# Changing a minibinder against a ClbS/DfsB family four-helix bundle protein

The target is a ClbS/DfsB family four-helix bundle protein.

Target sequence: MSSIPQNKDELINAITFVSGRLLDDYRSIPDELSRTIAIEGNVKGTAISVCDTLAYLIGWGKLVLKWYSLQSQGQSVDFPETGYKWNQLGLLAQSFQKDYQNWDYPSLQSEFTTTTQDILLLVVSLDNHALYGVCWYEKWTLGRMIQFNTSSPMKNVRTKVRRFKKINGIR

Starting binder sequence: MKEEAYKKFIEFLKSKGVNVPIDEEFIDLLSDSDTNSYDVAYYIVEKNPNSNIFFEIIDFFERYFD

Modelled complex:
């Protein structure tokens, strides 16, 4: 019921559930429509494709893995990413889209799956104290930050993808 | 978005010192039944470049509507 996981098991369940539902949505969309520019982008007034939504989610997922890896090695992290401020996330999303602009739809779906699996492996490797017992970035626990990069944006994207499916008559 | 939720969100933004003009674009965004916290967060932080409340906006929506 709650969209905010409070412990390790709830976080795993949230990521697994939303990513699974989202992959079902992607599988139902024909490859021929995967690059159609028809979804509202993260920058106001822009439009993106289904493939761009995958690039966006892969980008968020890889970003939290990068943040964790750097911090665990005692290195500083440029939040949200080197060259970007928190008010420039639309530009960051466009950089993810550019990074994957030549990837085909099956490869993007596979990369999304792999990235999600890598995040779940990370979560499994940590205990509740590491995930929820201490603040990790500002006031946020690591578990909350992982959710902000996974199940939360996946829910956002799923709303947009399901709207695209409805408009295009895809069940 | 329900009118009550809208009022609470505006109060939340004011408590954070965020200047969000009440305009047709913002009202349209909040009126969409499929409004996502990320869409709102993107809109607000782009208009408030010195703000770092992106995740606080996400958190507000997830707590209030759950």
């Amino acid at each position: 019921m709650s969209s905010i996981p409070q412990n390790k098991d709830e976080l795993i369940n949230a990521i697994t559930f939303v990513s699974g539902r989202l992959l079902d949505d992607y599988r139902s969309i024909p490859d021929e429509l995967s690059r159609t520019i028809a979804i509202e982008g993260n920058v106001k007034g822009t439009a993106i494709s289904v493939c761009d939504t995958l690039a966006y989610l892969i980008g968020w997922g890889k970003l939290v893995l990068k943040w964790y890896s750097l911090q665990s090695q005692g290195q500083s992290v440029d939040f949200p990413e080197t060259g970007y401020k928190w008010n420039q996330l639309g530009l960051l999303a466009q950089s993810f889209q550019k990074d994957y602009q030549n990837w085909d739809y099956p490869s993007l779906q596979s990369e999304f799956t792999t990235t999600t699996q890598d995040i779940l492996l990370l979560v499994v490797s940590l205990d509740n104290h590491a995930l929820y017992g201490v603040c990790w970035y500002e006031k946020w626990t690591l578990g909350r930050m992982i959710q902000f990069n996974t199940s939360s944006p996946m829910k956002n994207v799923r709303t947009k993808v399901r709207r695209f499916k409805k408009i295009n008559g895809i069940r | 978005m329900k009118e009550e939720a809208y009022k609470k969100f505006i109060e939340f933004l004011k408590s954070k010192g965020v200047n969000v003009p009440i305009d047709e674009e913002f009202i349209d965004l909040l009126s969409d039944s499929d409004t996502n916290s990320y869409d709102v967060a993107y809109y607000i932080v782009e208009k408030n470049p010195n703000s770092n409340i992106f995740f606080e906006i996400i958190d507000f929506f997830e707590r209030y509507f759950d």

All structures and all gains or losses in binding described here are computed predictions, and none has been checked by measurement.

## Round 1: D39E + F55L + E56D + R63H

This set is predicted to be harmless, ranking about level with the starting design, which remains the reference. Binder L55 sits against target W86, W140, M145 and F148, as the phenylalanine did, so a smaller hydrophobic side chain can apparently serve here. E39 keeps the salt bridge to target K160 but comes near the like-charged target E40. D56 still pairs with target K139, though it no longer lies against W140. H63 stays on target I4 and removes a positive charge from beside R144. Small gains and losses may cancel.

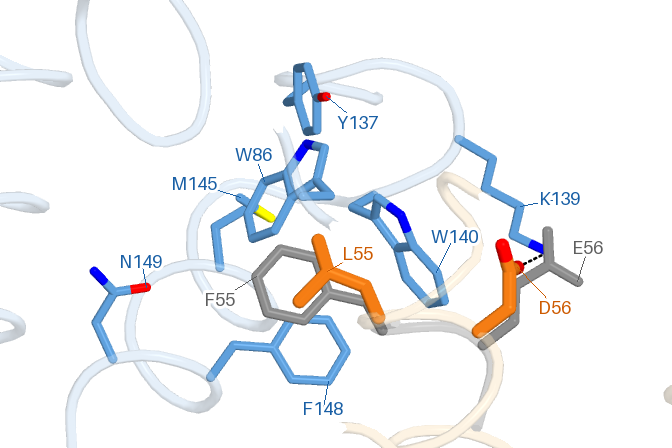
F55L and E56D beside target W86, K139, W140, M145 and F148, with old side chains in gray, new ones in orange and target residues in blue. Only one of the repeated predictions is pictured each time, with dashes for its possible hydrogen bonds; a bond that most other predictions lack is treated as absent in the text.

## Round 2: N36Q + F55Q + E56N

The variant ranks far worse than the reference and is dropped. No reliable bound structure emerges, so only the old contacts offer clues. F55Q puts a polar amide where the binder's fourth helix meets the target's hydrophobic patch, and E56N removes the charge that paired with target K139. N36Q lengthens a loop residue that rested on target N156. Burying glutamine among aromatic rings is a plausible cost, but it is not tested alone.

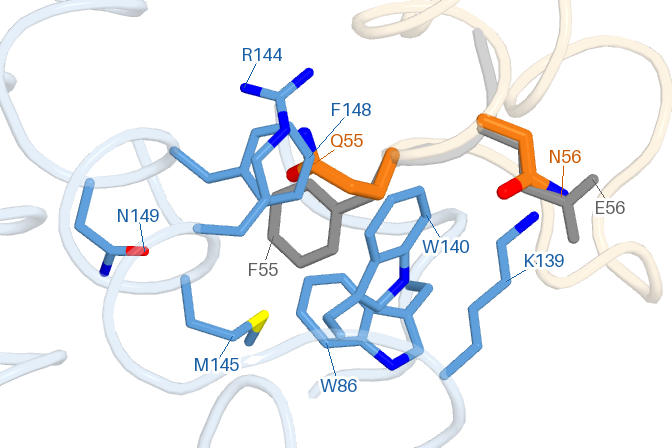
F55Q and E56N near target W86, K139, W140 and F148, with the variant laid onto the earlier design's pose.

## Round 3: E25R + Y42D + V45T + E62Y

Together these changes are predicted to be severely damaging, and none is kept. In the binder's third helix, Y42 lay against target N42, L89 and G90 and hydrogen-bonded to Y56, whereas the short aspartate only grazes N42 and L89. Y62 retains contact with target I4 and the hydrogen bond to S152, but cannot replace the glutamate's salt bridge to R144. These losses probably outweigh the new salt bridge from R25 to target E40. T45 touches target N87 just as valine did.

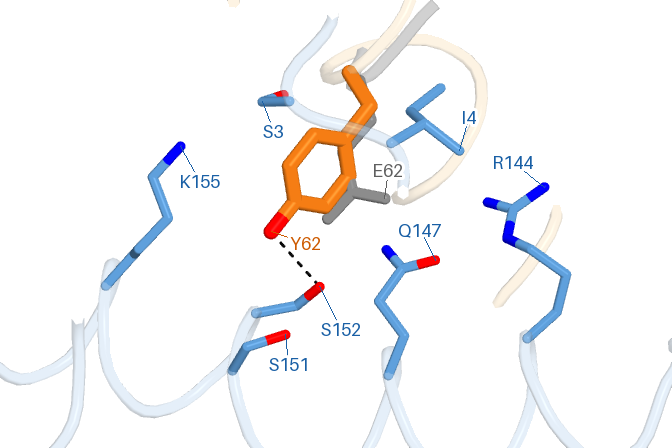
E62Y among target I4, R144, Q147 and S152.

## Round 4: Y38V + I58R + D66E

This combination scores above the starting design and becomes the reference. Binder Y38 had hydrogen-bonded to the backbone of target F148 and covered S152, P153 and N156. Valine keeps only the N156 contact, but R58 reaches over from the fourth helix to bond with that same backbone and with S152, while still resting on F148 as isoleucine did. Arginine suits this role, having a long nonpolar stem and a tip that donates hydrogen bonds. The smaller residue at 38 may make room for it. At the binder's end, E66 gives up the aspartate's hydrogen bond to target S3.

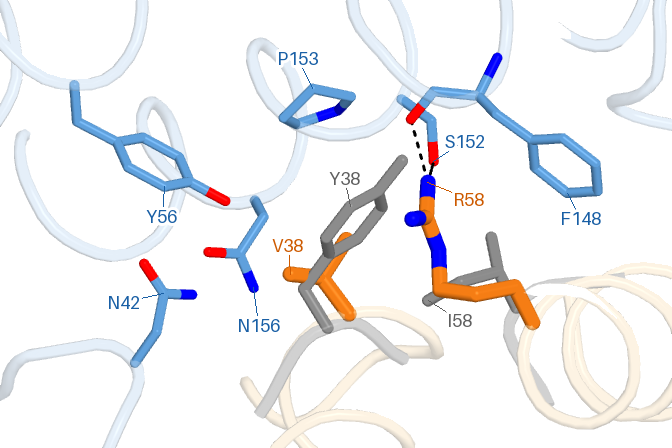
Y38V and I58R beside target F148, S152, P153 and N156.

## Round 5: D34E + Y42D + R58L

The result scores below the new reference and is set aside. Each change removes a polar interaction. Binder E34 still touches target T159 but loses the salt bridge to R163, despite carrying the same charge as before. D42 again falls short of target Y56 and scarcely reaches N42 and L89. L58 lies on target F148 but has no side-chain donor for its backbone or for S152.

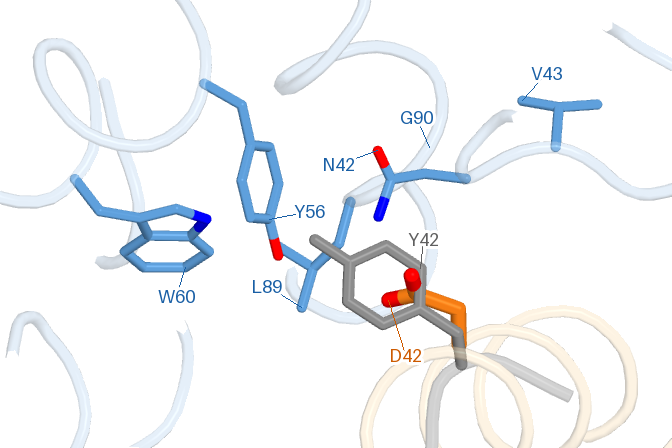
Y42D near target N42, Y56 and L89.

## Round 6: E25L + P49N + N52D + E56G

These changes are predicted to be harmful, so the reference stands. Binder L25 loses the glutamate's contact with target K44, and N49 touches target N87 without the backbone hydrogen bond seen with proline. D52 brings a negative charge close to target E138. G56 abandons the salt bridge to target K139, and glycine also tends to destabilize a helix. Several modest penalties may add up.

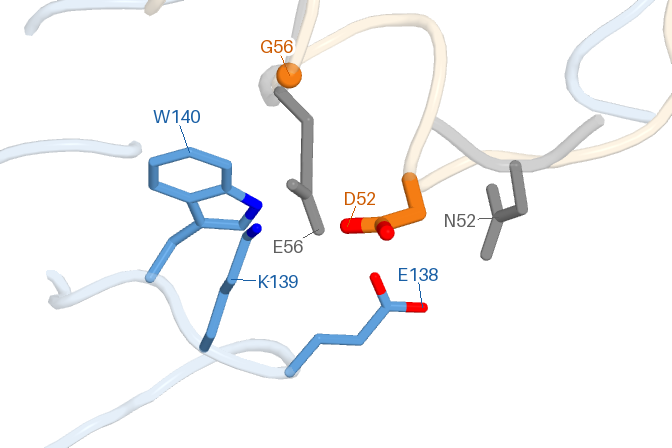
N52D and E56G near target E138, K139 and W140, with the old binder laid onto the new pose.

## Round 7: N36D + N48S + I57V

The variant ranks better and takes over as the reference. Binder D36 preserves the asparagine's contact and hydrogen bond with target N156. S48 only brushes target N87, position 57 has no consistent target contact before or after, and R58 loses its bond to target S152. The contacts do not explain the gain, although a negative charge at 36 might suit a target helix bearing K155, K160 and R163.

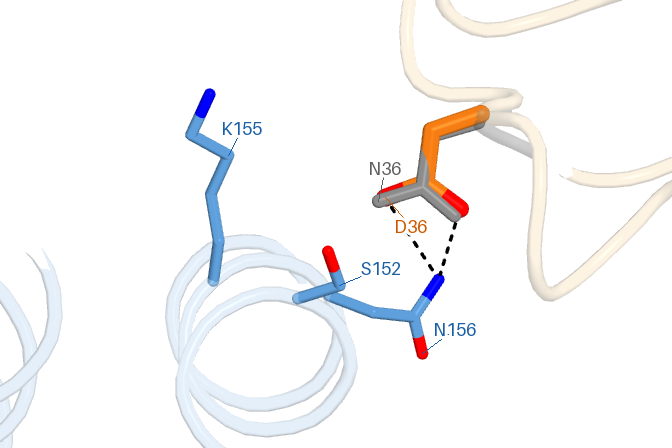
N36D beside target S152, K155 and N156.

## Round 8: V38S + E56I + D59P

Predicted to be highly damaging, this set gives no dependable pose and is discarded. Binder D59 had rested on target W140 and formed a salt bridge with R144. Proline removes that charge and, lacking a backbone amide hydrogen, may distort the fourth helix. The other changes replace the valine against target N156 with a small polar residue and the glutamate beside target K139 with a hydrophobic one.

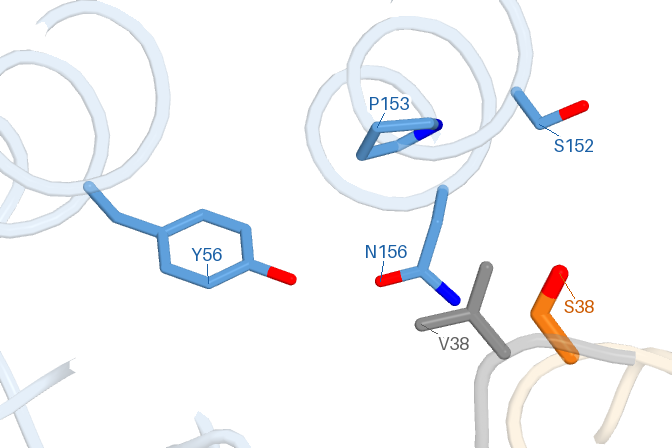
V38S near target S152, P153 and N156, with the variant laid onto the earlier design's pose.

## Round 9: E25W + F55M + R58L

This design falls far below the reference in the ranking and is not kept. Binder M55 reaches target W86, Y137, W140, M145 and F148, but misses the phenylalanine's contact with N149. L58 again forfeits the hydrogen bond to the backbone of target F148, while W25 stays against target K44 without a complementary charge. Nearby, binder F54 loses touch with target W86. A looser fit along the fourth helix is a possible cause, though much of the packing survives.

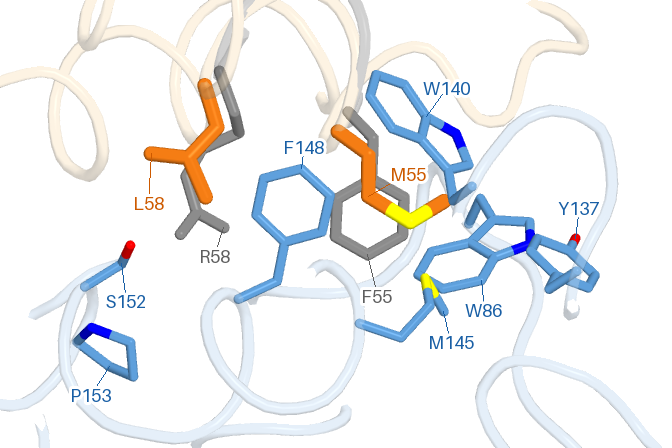
F55M and R58L against target W86, Y137, W140, M145 and F148.

## Round 10: D34Y + E46V + R58A

The three changes rank much worse and are rejected. Binder Y34 touches target T159 and R163 but cannot form the aspartate's salt bridge. V46 leaves target V43 and only skims N87. Alanine at 58 is too short to pack well on target F148 or bond to its backbone. The binder also shifts on the target, which suggests that some of the lost contacts help to position it.

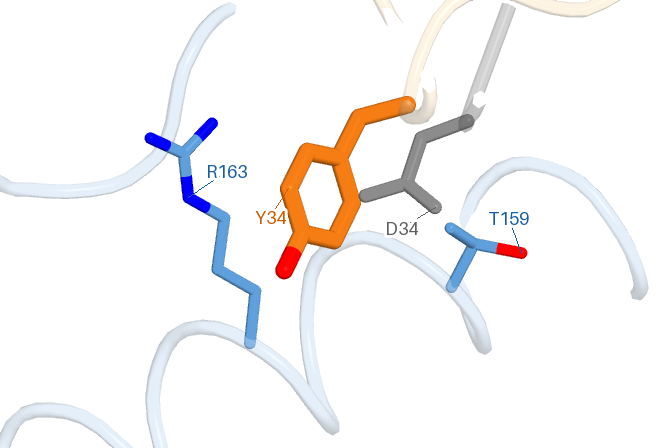
D34Y beside target T159 and R163.

## Round 11: I22V + V45T + P49G + E56D

This set is predicted to be advantageous, and it is carried forward as the reference. Binder D56 forms a salt bridge with target K139, which the glutamate in the preceding reference merely touched. T45 maintains the contact with target N87, and G49 keeps the backbone hydrogen bond to it. Position 22 makes no lasting target contact either way. The salt bridge may help, even as binder D32 comes near the like-charged target E40. However, E56D is not isolated here, and the set containing it in round 1 brought no net gain.

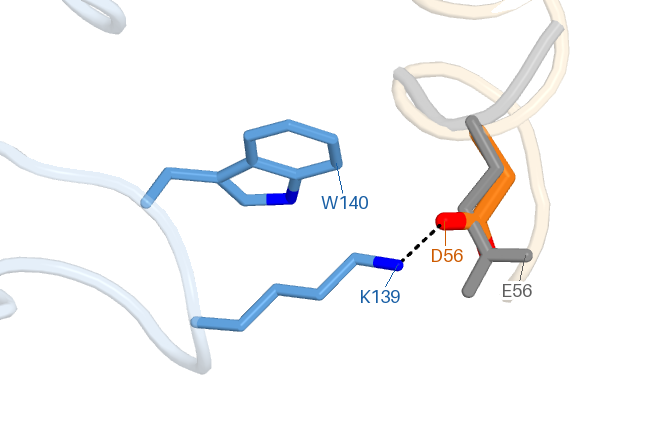
E56D beside target K139 and W140.

## Round 12: D36F + D56N + R63K

The variant ranks worse, leaving the reference in place. Binder F36 spreads over target K155, N156 and T159 but gives up the hydrogen bond to N156. N56 replaces the salt bridge to target K139 with a hydrogen bond from a neutral side chain. K63 stays on target I4 and no longer crowds R144 with a like charge. Losing acidic groups beside target lysines may cost more than the added packing returns.

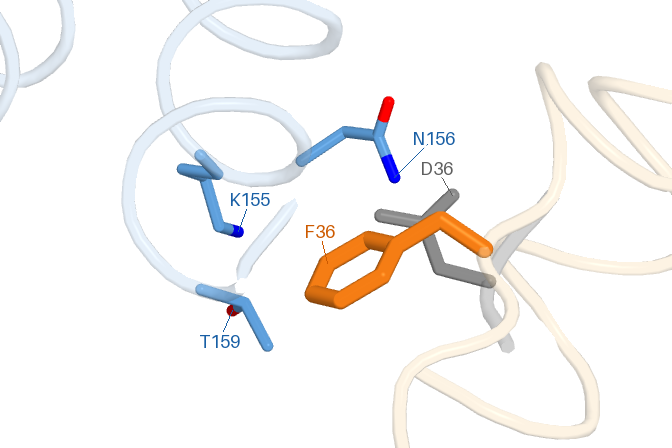
D36F against target K155, N156 and T159.

## Round 13: F55V + R58L + D59S + E62K

These changes are predicted to be very harmful, yield no trustworthy complex and are abandoned. All lie in the binder's fourth helix. Valine offers the target's hydrophobic patch much less surface than F55, and leucine cannot supply the bond from R58 to the backbone of target F148. Binder D59 and E62 both paired with target R144. Making one neutral and the other positive could turn that attraction into repulsion.

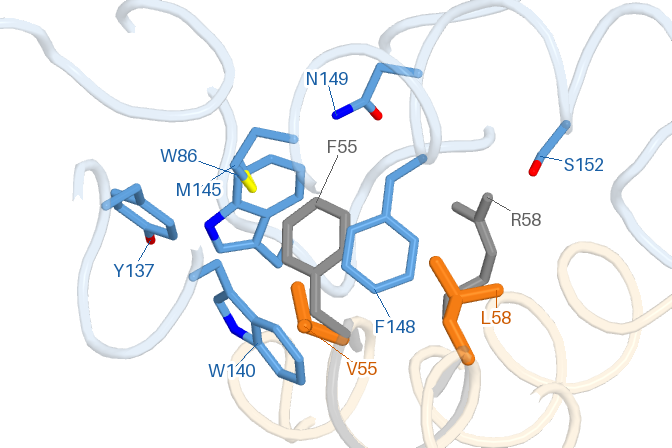
F55V and R58L near target W86, W140, M145 and F148, with the variant laid onto the earlier design's pose.

## Round 14: E25Y + D32E + E62T

This trio scores far below the reference and goes no further. Binder E62 had paired with target R144, hydrogen-bonded to Q147 and S152, and packed against I4 and F148. The shorter threonine retains only I4. E32 loses the aspartate's salt bridge to target R163, echoing D34E, while Y25 remains on target K44. The lost network around 62 is a likely contributor, consistent with the poor ranking of the sets containing tyrosine or lysine there.

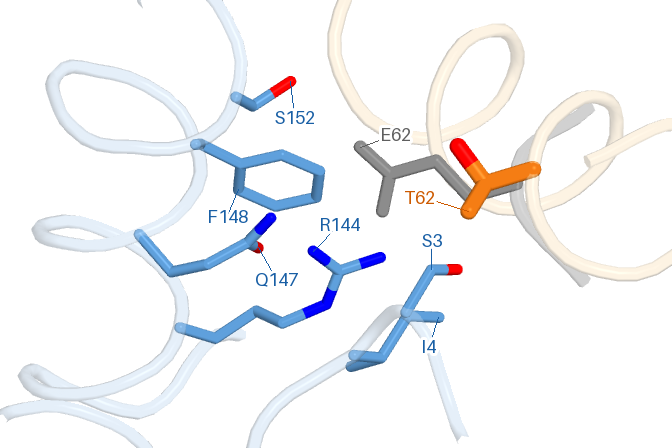
E62T among target I4, R144, Q147, F148 and S152.

## Round 15: R58S + D59Y + E66H

The predicted damage is large, and the reference is retained. Binder Y59 packs broadly against target I4, W140, R144 and F148, but the salt bridge to R144 is gone. S58 hardly reaches target F148, and H66 loses the backbone hydrogen bond to target S3. Binder F54, F55 and E62 also shed contacts. The added aromatic surface appears not to compensate for these losses.

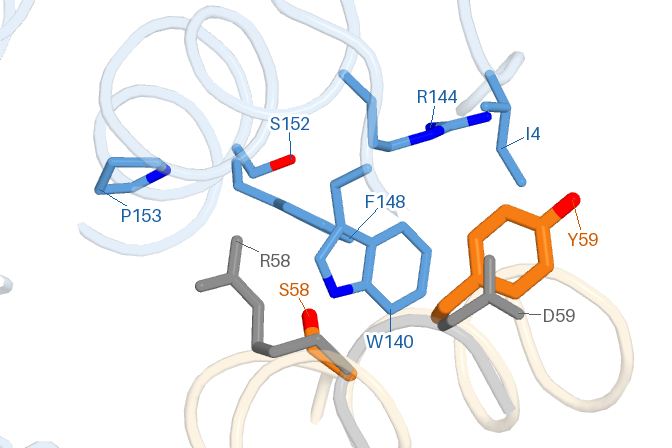
D59Y and R58S near target I4, W140, R144 and F148.

## Round 16: E25Q + D56N + R58P + D59Q

The variant ranks far worse, has no convincing bound pose and is not adopted. The amides neutralize binder acids that faced target K44, K139 and R144. Proline removes the arginine that bonded to the backbone of target F148 and may also bend the fourth helix. The effects of charge and helix shape cannot be separated here.

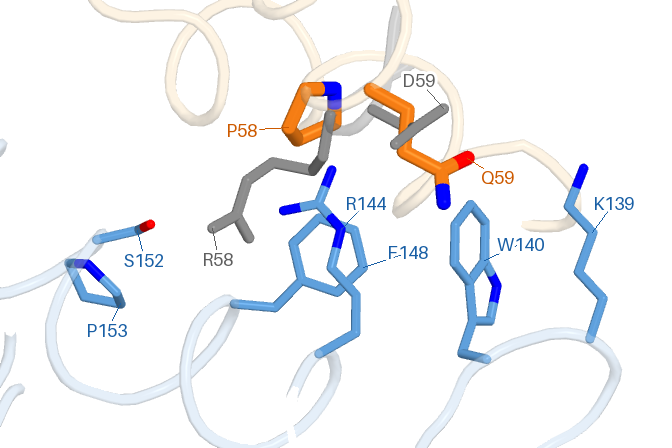
R58P and D59Q near target W140, R144 and F148, with the variant laid onto the earlier design's pose.

## The resulting design

The best design overall is the reference from round 11, which ranks far better than the start and has a confidently predicted interface. It carries Y38V + I58R + D66E from round 4, N36D + N48S + I57V from round 7, and I22V + V45T + P49G + E56D from round 11.

Final binder sequence: MKEEAYKKFIEFLKSKGVNVPVDEEFIDLLSDSDTDSVDVAYYITEKSGNSNIFFDVRDFFERYFE

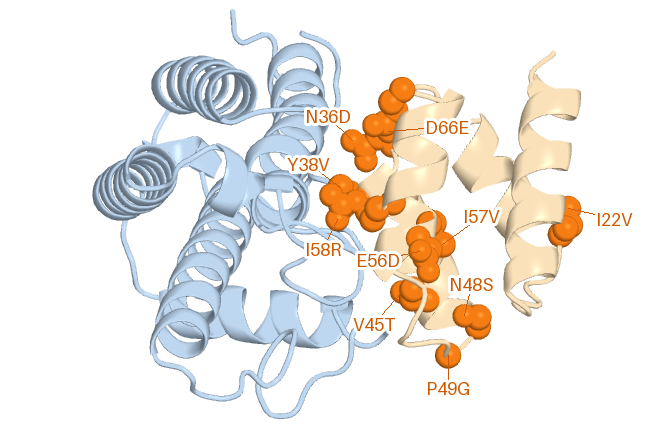
The whole final complex, with the target in pale blue, the binder in pale orange and the side chains that differ from the start as orange spheres.

## What this target wants from a binder

Because the changes came in groups, the preferences at individual positions are inferences.

The predictions favor a sizeable hydrophobic side chain at binder position 55, against target W86, Y137, W140, M145 and F148. Phenylalanine is the best supported, and a set containing leucine is tolerated. Beside it, they favor arginine at 58, paired with valine at 38, to pack on target F148 and bond to its backbone. Tyrosine at binder 42 covers target N42 and L89 and reaches Y56.

Around these residues, the predictions favor acids facing the target's basic groups: binder D59 and E62 for target R144, D56 for K139, D39 for K160, and D32 and D34 for R163. Length appears to matter, since glutamate at 32 or 34 loses the salt bridge. Binder D36 supplies a hydrogen bond to target N156.

The models argue against a polar or small residue at 55, aspartate at 42, replacing R58, and putting proline into the fourth helix. They also disfavor trading these acids for neutral side chains, even aromatic ones that cover more of the target.